The target was a gamma-butyrobetaine hydroxylase-like N-terminal domain-containing protein from Pseudomonadota, possibly represented here by a single domain. Its site consisted mostly of beta strands, which offered backbone hydrogen-bonding groups and hydrophobic side chains, along with a loop bearing two adjacent arginines. The binder was a nanobody (VHH). All structures and effects on binding were computed rather than measured.

Target sequence: MSALPRAVTVHGASRLLRIEWDDDTESSLPHALLRARCRCAFCTKAARAGAPPQDCSEVALTEAHVMAGTGLNLVFSDGHRRGIYPWAYLRELGAPREAGEVVS

Starting nanobody: DVQLVESGGGLVQAGGSLRLSCAASGFTSDDYTMYWGRQAPGKGREWVSGISSGIGTKAYASSVKGRFTISRDNAKNTLYLQMNNLKPEDTALYYCAKSDDDRYGDDSYWGQGTQVTVSS

Co-folded model of the target and the binder:
């Protein structure tokens, strides 16, 4: 049984997407990781042609649109906006931790 | 006809509160992801907060998290943004928008906006 999202926050300065889950855990996902792992049709086609995104270190997440029951549609500063990230995929990319846990 | 009409803006002192409304017509707001954006003088548009269709999962930019609350009243087909502890940097023209399923992802409908001015 997969936890469902309770809240989503886009951190522009630290370049993190934070998802609080309804099981009192949270995921923190770097914007660059999310961009590199986009599975939209354009990115999939580019990867099949041997031209996947190479350097996403400067890409910022600018919008996060919650799609009920499905996941997030993420919009990036490089113009990519068609990527759909299912909740299970987001949990796979960023292993959840207890909410409020400080990483030292 | 799809229409979005924002209201509730105004002049308020820092630390104050405002509630913005976005009255929707021509569609059922609960069927779509709705969101608020803002545009400060001399800057580009900034996404502020969104709410999903159905169960209403909420998303926020960190700059407003904890101060702003998005909500929806399905009986009135209206989207709200409760803004508390306002700061001068919140001064902007605030827009509500409807995300749509389209072939290219560009079919957001925006209202004319409502001006919020926060004085120090």
């Amino acid at each position: 049984m997969s936890a469902l999202p309770r809240a989503v926050t886009v951190h522009g300065a630290s370049r993190l997407l934070r998802i609080e889950w309804d099981d009192d855990t949270e995921s923190s996902l770097p914007h660059a990781l999310l961009r590199a792992r986009c599975r939209c049709a354009f990115c999939t086609k580019a990867a099949r042609a041997g031209a996947p995104p190479q350097d996403c270190s400067e890409v910022a997440l600018t919008e996060a649109h919650v799609m009920a029951g499905t996941g997030l549609n993420l919009v990036f500063s490089d113009g990519h906006r068609r990527g759909i990230y299912p909740w299970a995929y987001l949990r796979e990319l960023g292993a959840p931790r207890e909410a409020g846990e400080v990483v030292s | 006809d799809v229409q979005l009409v924002e209201s509730g803006g105004g002049l308020v002192q820092a630390g104050g509160s405002l509630r913005l409304s976005c009255a929707a017509s021509g569609f059922t707001s609960d069927d779509y992801t709705m969101y608020w954006g803002r545009q400060a003088p001399g800057k580009g548009r900034e996404w502020v907060s969104g709410i999903s269709s159905g169960i209403g999962t909420k998303a926020y930019a960190s700059s407003v998290k904890g101060r702003f609350t998005i909500s929806r009243d399905n009986a009135k087909n209206t989207l709200y943004l409760q803004m508390n502890n306002l700061k001068p940097e919140d001064t902007a023209l605030y827009y509500c928008a409807k995300s749509d399923d389209d072939r290219y992802g560009d079919d957001s409908y925006w209202g004319q906006g409502t001006q919020v001015t926060v004085s120090s």

Numbering ran sequentially along each chain, without an antibody scheme. At the start, binder residues Lys58, Tyr60 and Ser62 paired their backbone with the target strand at Val8 and Val10. In the framework, Trp47 lay against target Val10, Glu63 and Ala64, and Lys65 formed a salt bridge with target Glu20. CDR1 met target His65 and Val66, CDR2 covered target Pro5, Val66 and Ala68, and CDR3 reached target Arg81. Each trial was built on and compared with the best design so far, called the template.

In trial 1, replacing Asp102 with Asn in CDR3 left predicted affinity about the same. The aspartate had no consistent partner, and the asparagine only grazed target Met67. Removing this negative charge apparently mattered little, and the starting design remained the template.

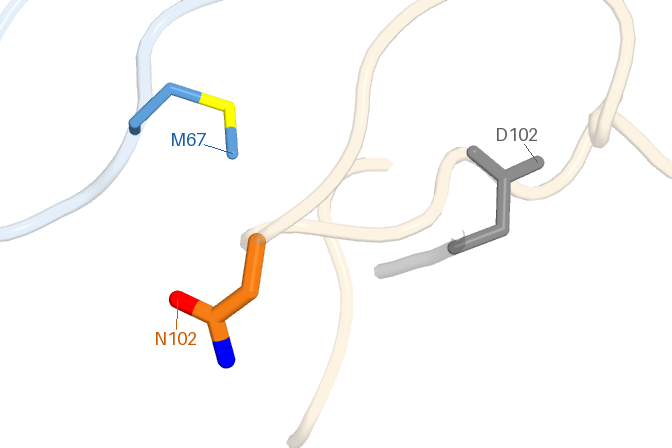
Asp102 to Asn near target Met67, with the old binder laid onto the new pose, the old side chain gray, the new one orange and the target blue. Only one of the repeated predictions is pictured each time, with dashes for its possible hydrogen bonds; only those that persist from model to model count as bonds in the text.

Trial 2, Lys58 to Thr in CDR2, was predicted to stabilize the complex. Both residues made the same backbone hydrogen bond with target Val8, so the contacts did not explain the gain. Beta-branched threonine favors an extended backbone and may have steadied the strand pairing. Thr58 entered the template.

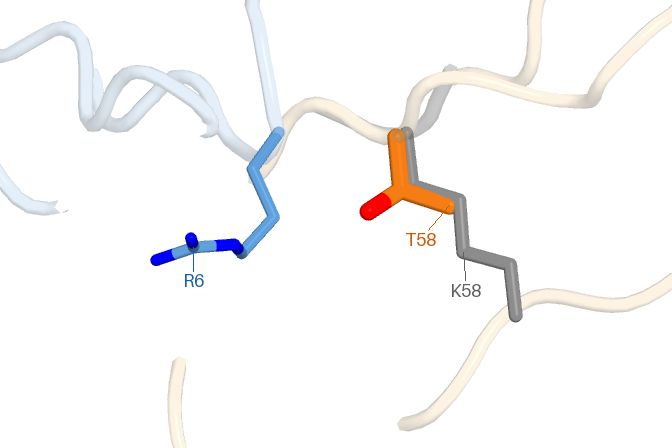
Lys58 to Thr, shown with target Arg6.

Trial 3 changed Asp102 to Arg, and predicted affinity rose. Neither residue held a lasting contact with the target. Nearby, binder Tyr104 settled against target Asn73, while binder Arg103 came close to the similarly charged target Arg82. The benefit was probably indirect, through a shift in CDR3, and Arg102 was carried forward.

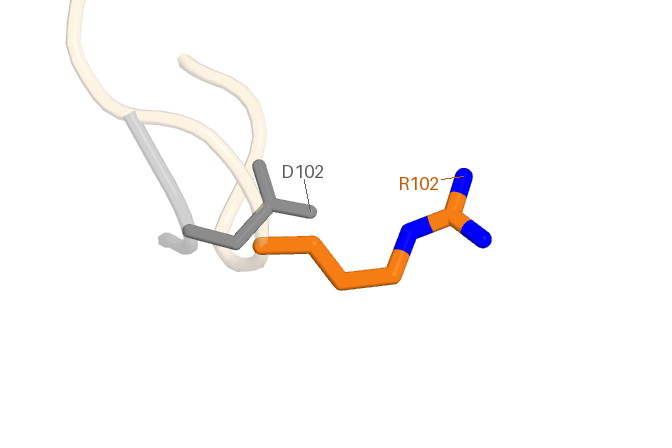
Asp102 to Arg, with no target residue close enough to be drawn.

Trial 4 combined Tyr35 to His, Gly105 to Glu and Asp106 to Trp, and was predicted to destabilize the complex severely. In the template, Tyr35 rested on target His65, Gly105 brushed target Arg81, and Asp106 formed salt bridges with target Arg81 and Arg82. The variant could not be placed reliably on the target. Lost packing and lost charge pairing were both plausible causes, but no single replacement could be blamed, and none was kept.

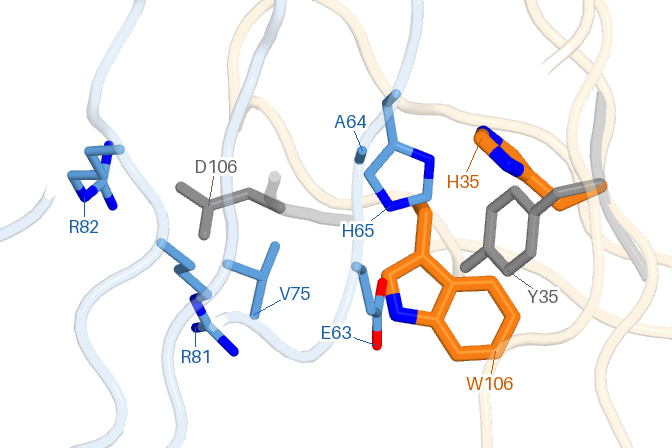
Asp106 to Trp and Tyr35 to His, laid onto the earlier pose among target residues including His65, Arg81 and Arg82.

In trial 5, Ser52 to Leu in CDR2 made predicted affinity fall sharply. The small serine had fitted against target Val66 and Ala68, whereas the leucine variant had no dependable binding geometry. Those hydrophobic neighbors might seem to invite leucine, but the result suggested that room mattered more than a match in polarity. Ser52 stayed.

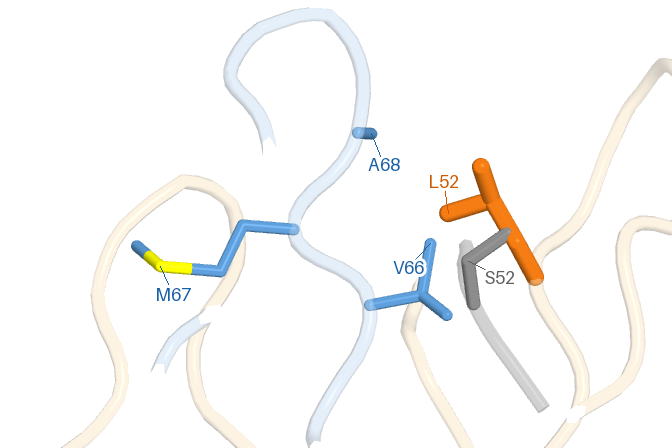
Ser52 to Leu beside target Val66, Met67 and Ala68.

Trial 6, Arg103 to Trp in CDR3, was expected to reduce affinity. The arginine had sat near the positive charge of target Arg82, and the tryptophan instead leaned on target Met67. Exchanging a possible repulsion for hydrophobic contact would ordinarily look favorable, so the contacts left this loss unexplained. The template kept Arg103.

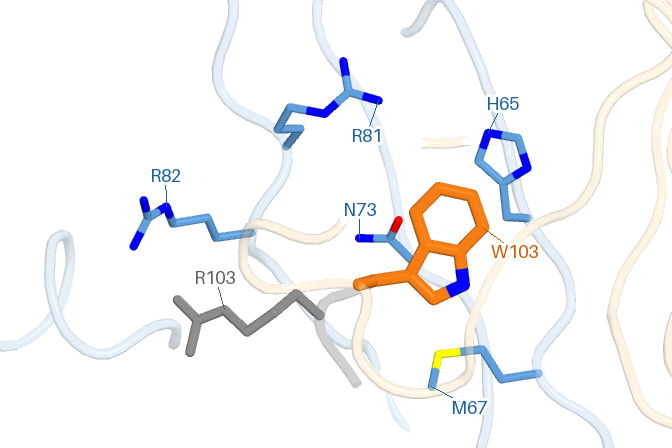
Arg103 to Trp with target His65, Met67, Asn73, Arg81 and Arg82.

Trial 7 changed Tyr104 to Phe and was expected neither to help nor to hurt. The tyrosine lay against polar target Asn73, while the ring without its hydroxyl met hydrophobic target Met67 and Ile84. The two arrangements seemed to serve about equally well, and Tyr104 was retained.

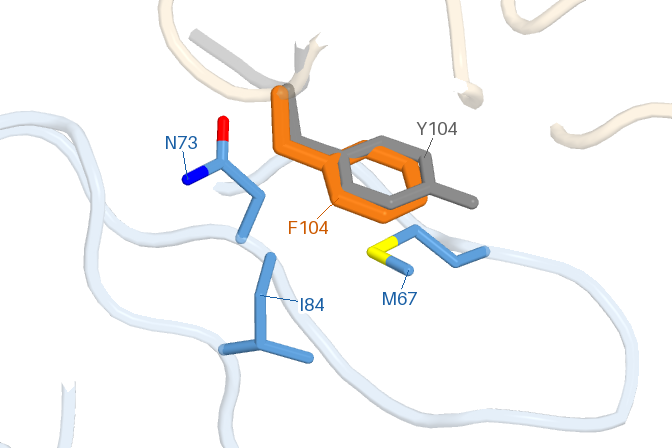
Tyr104 to Phe among target Met67, Asn73 and Ile84.

In trial 8, Thr58 to Pro was expected to enhance affinity. The backbone hydrogen bond with target Val8 survived: proline has no amide hydrogen to donate, but its carbonyl can still accept one. Its ring restricts the backbone and may have held the segment in a shape suited to pairing. Binder Arg103 also no longer sat close to target Arg82, which could have contributed. This variant became the template.

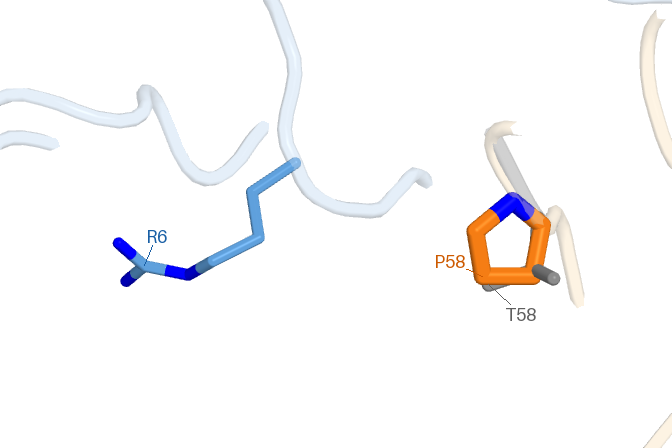
Thr58 to Pro, shown with target Arg6.

Trial 9 brought together Thr33 to Trp, Tyr35 to His and Gly105 to Tyr, and predicted affinity fell steeply. Thr33 had hydrogen-bonded to the backbone of target Val66, Tyr35 had covered target His65, and Gly105 had skimmed target Asn73 and Arg81. No trustworthy complex emerged for the variant. Large rings in place of small residues may have crowded the interface, although their effects could not be separated from the loss of Tyr35. The template was unchanged.

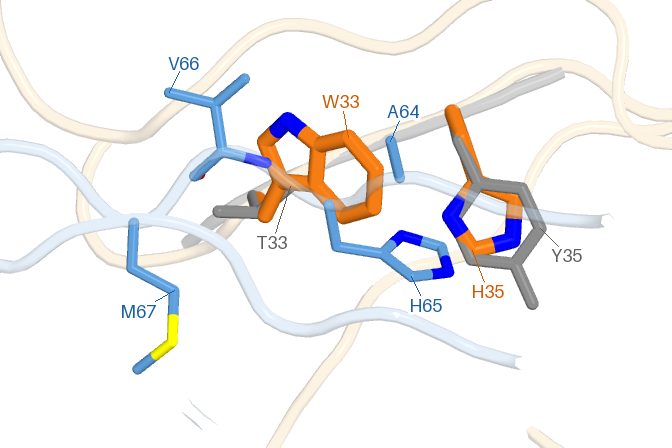
Thr33 to Trp and Tyr35 to His, laid onto the earlier pose beside target Ala64, His65, Val66 and Met67.

With Thr57 to Leu in trial 10, predicted affinity held roughly level. Leucine preserved this CDR2 position's packing against target Pro5 and Val66 and also reached target Arg6, while binder Arg103 again approached target Arg82. The position seemed to have space for a larger side chain without rewarding it, so Thr57 remained.

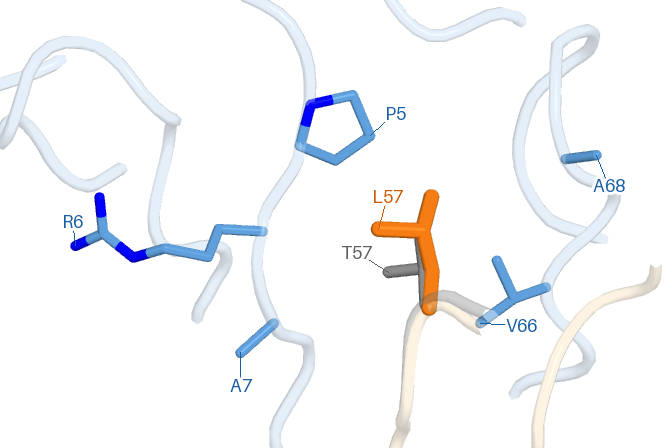
Thr57 to Leu with target Pro5, Arg6, Ala7, Val66 and Ala68.

Trial 11 altered CDR3 through Arg102 to Ser, Tyr104 to Ile and Gly105 to Ala, a set expected to hurt binding greatly. In the template, Arg102 had no regular partner, Tyr104 spread across target Met67, Asn73 and Ile84, and Gly105 lightly met target Asn73 and Arg81. The variant's position on the target was too uncertain to assign contacts. Losing the flat ring, the flexible glycine or the arginine's indirect benefit might each have disturbed the loop. The set was dropped.

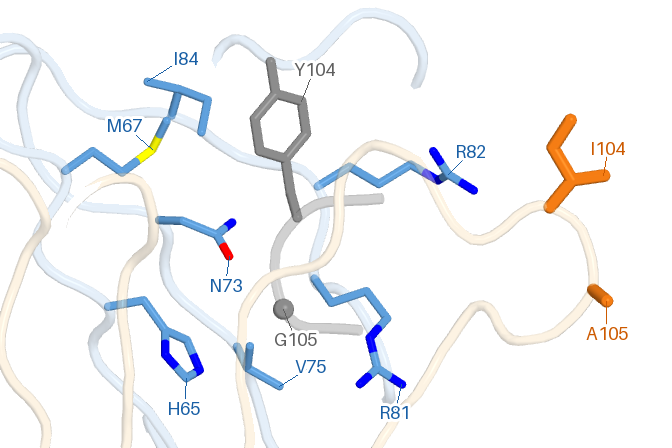
Tyr104 to Ile and Gly105 to Ala, laid onto the earlier pose near target residues including Met67, Asn73, Arg81 and Ile84.

In trial 12, Ser52 to Leu, Thr57 to Val and Gly105 to Gln were together predicted to destabilize the complex strongly. Leu52 touched target Met67 as well as Val66 and Ala68, Val57 stayed on target Pro5 and Val66, and Gln105 only grazed target Arg81. Binder Tyr104 lost its contact with target Ile84. Leu52 was a likely contributor, given its effect alone in trial 5, which suggested that wider contact need not mean a better fit. None of these replacements was adopted.

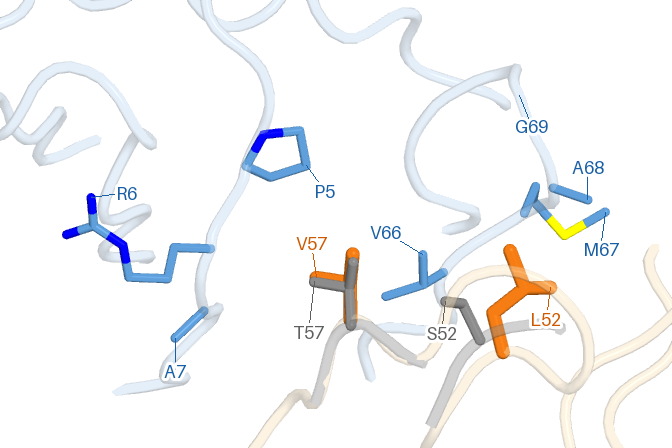
Thr57 to Val and Ser52 to Leu near target residues including Pro5, Val66, Met67 and Ala68.

Trial 13 combined Thr33 to Gly, Gly56 to Asn and Thr57 to Leu, and predicted affinity fell. Glycine at 33 gave up the hydrogen bond to the backbone of target Val66, and position 56 engaged the target neither before nor after. Leu57 added target Arg6 and Trp87 to the position's neighbors. Because Leu57 alone had been neutral on this template, the loss probably came from the other replacements or from the combination. The template stood.

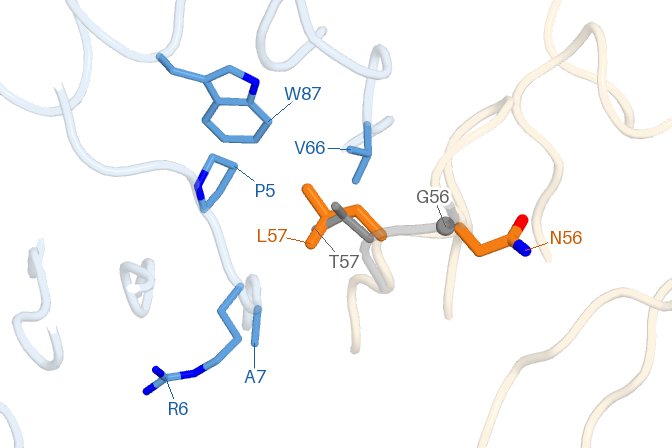
Thr57 to Leu and Gly56 to Asn with target Pro5, Arg6, Ala7, Val66 and Trp87.

Trial 14, Asp106 to Glu, had little predicted effect on the complex. In this template the aspartate only just reached target Arg81, whereas the longer glutamate formed a salt bridge with target Arg82. Surface salt bridges often barely repay the cost of shedding water and ordering flexible side chains, which may have been the case here. Asp106 was kept.

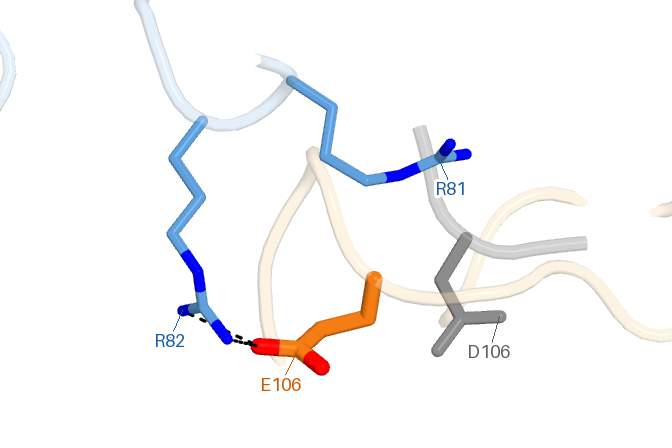
Asp106 to Glu beside target Arg81 and Arg82.

Trial 15 introduced Thr33 to Val, Ser53 to Ile and Ser99 to Tyr, and predicted affinity was essentially unchanged. Val33 exchanged the hydrogen bond to target Val66 for packing against target His65 and Met67, and Ile53 lost the serine's faint touch on target Ala68. Where Ser99 had merely brushed target His65, tyrosine lay against His65 and Asn73 and hydrogen-bonded to the latter. Binder Ile55 and Thr57 gained contacts too, while binder Tyr104 left target Ile84. Gains and losses may have cancelled, and the variant was not carried forward.

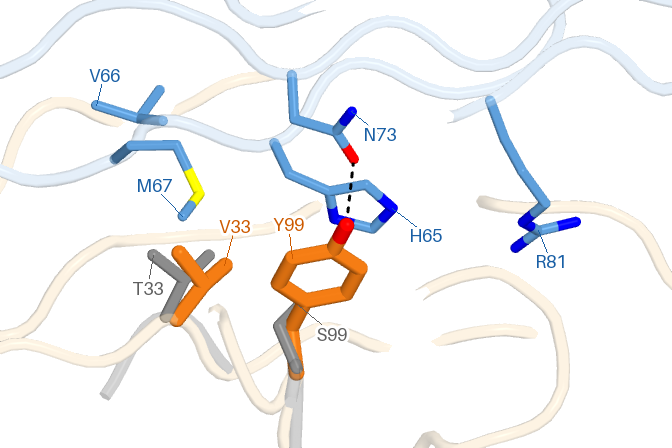
Ser99 to Tyr and Thr33 to Val with target His65, Val66, Met67, Asn73 and Arg81.

In trial 16, Ser52 to Asp was expected to reduce affinity drastically. Serine had nestled against target Val66 and Ala68, and with aspartate no convincing bound arrangement was found. Burying a charge against nonpolar groups was probably costly. Since leucine had also fared badly, the simplest reading was that this position favored a small, uncharged residue. The template retained serine.

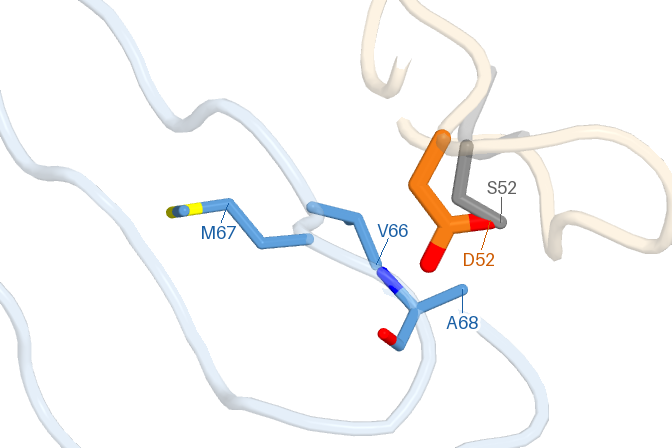
Ser52 to Asp, laid onto the earlier pose beside target Val66, Met67 and Ala68.

Trial 17 combined Met34 to Asp, Ser99 to Asn and Arg102 to Gly, and was predicted to stabilize the complex. Position 34 had no persistent target contact in either form. Asn99 turned the serine's glancing contact with target His65 into packing and hydrogen-bonded to target Asn73, a natural partner for another amide. Unlike the arginine before it, Gly102 engaged the target, through a backbone hydrogen bond to Arg82. Binder Thr57 gained a hydrogen bond to the backbone of target Pro5, although binder Tyr104 parted from target Ile84. The new polar contacts plausibly explained the gain, but the credit belonged to the set, and all three replacements entered the template.

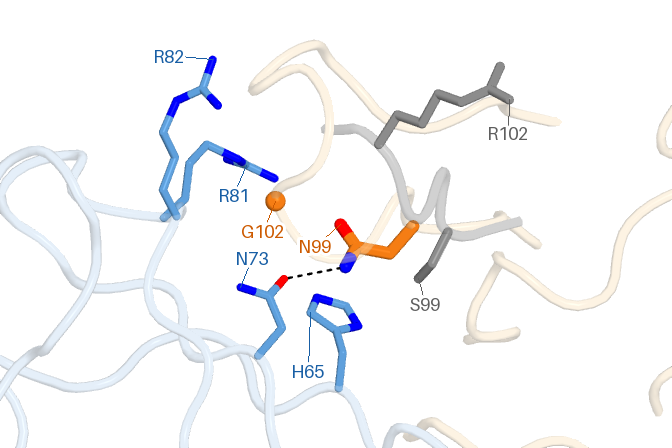
Ser99 to Asn and Arg102 to Gly with target His65, Asn73, Arg81 and Arg82.

In trial 18, Thr57 to Leu, Pro58 to Lys and Asp101 to Glu were together expected to hurt binding. Leu57 reached target Trp87 but lost the hydrogen bond to target Pro5. Lys58 only skimmed target Ala7 and Val8, without proline's backbone bond. Asp101 had rested on target Met67 and Asn73, whereas glutamate made only slight contact with target Val66, Met67 and Ala68. Binder Asn99 also lost its hold on target His65 and Asn73. This loosening apparently outweighed the return of binder Tyr104 to target Ile84 and a salt bridge from binder Asp106 to target Arg82. The replacements were not kept.

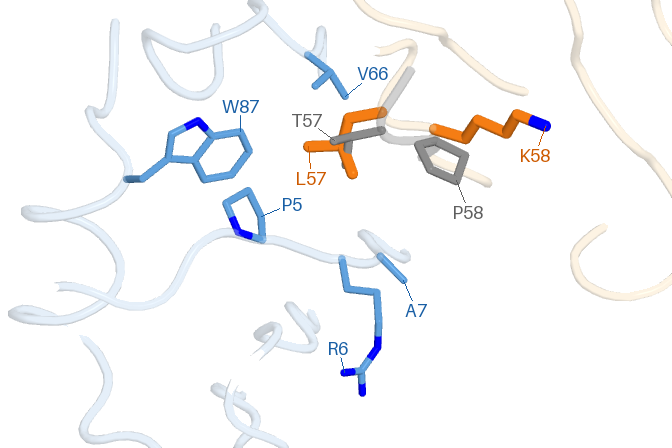
Thr57 to Leu and Pro58 to Lys with target Pro5, Arg6, Ala7, Val66 and Trp87.

The best design overall came from trial 17. It differed from the start by Met34 to Asp, Lys58 to Pro, Ser99 to Asn and Asp102 to Gly. Its predicted binding was far better than that of the starting nanobody, and its interface was modelled with confidence.

Final nanobody: DVQLVESGGGLVQAGGSLRLSCAASGFTSDDYTDYWGRQAPGKGREWVSGISSGIGTPAYASSVKGRFTISRDNAKNTLYLQMNNLKPEDTALYYCAKNDDGRYGDDSYWGQGTQVTVSS

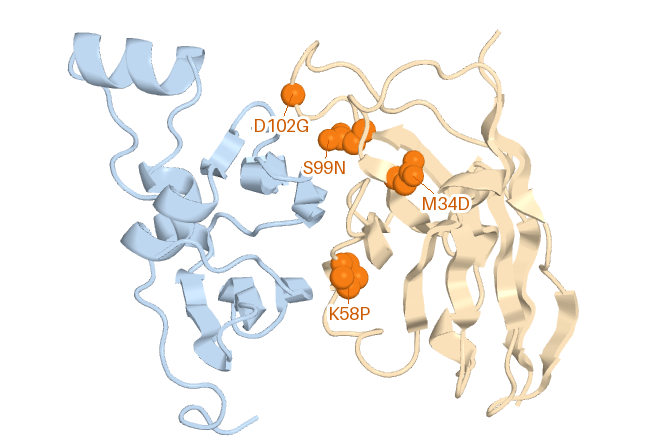
The whole final complex, with the target pale blue, the binder pale orange and the side chains that differ from the start as orange spheres.

The predictions favored a binder that paired its backbone with target Val8 and Val10 through positions 58, 60 and 62, supported by framework Trp47 and Lys65, which were never varied. At binder position 58, proline did better than threonine, and threonine better than lysine. Position 52 was best left as a small, neutral serine against target Val66 and Ala68, while position 57 accepted leucine with no advantage over threonine. Binder Thr33 and Tyr35 both rested on target His65 in the best design. In CDR3, the favored combination placed Asn99 against target His65 and Asn73, Asp101 against target Met67 and Asn73, and the Gly102 backbone at target Arg82. Either tyrosine or phenylalanine served at 104, and either acidic residue at 106.

The predictions argued directly against leucine or aspartate at binder position 52 and tryptophan at 103. Every variant that replaced Tyr35 or Gly105 also fared far worse, although neither was changed alone. Added bulk brought no predicted gain in itself, and the preferred binder relied on a well-held backbone and compact side chains able to form hydrogen bonds.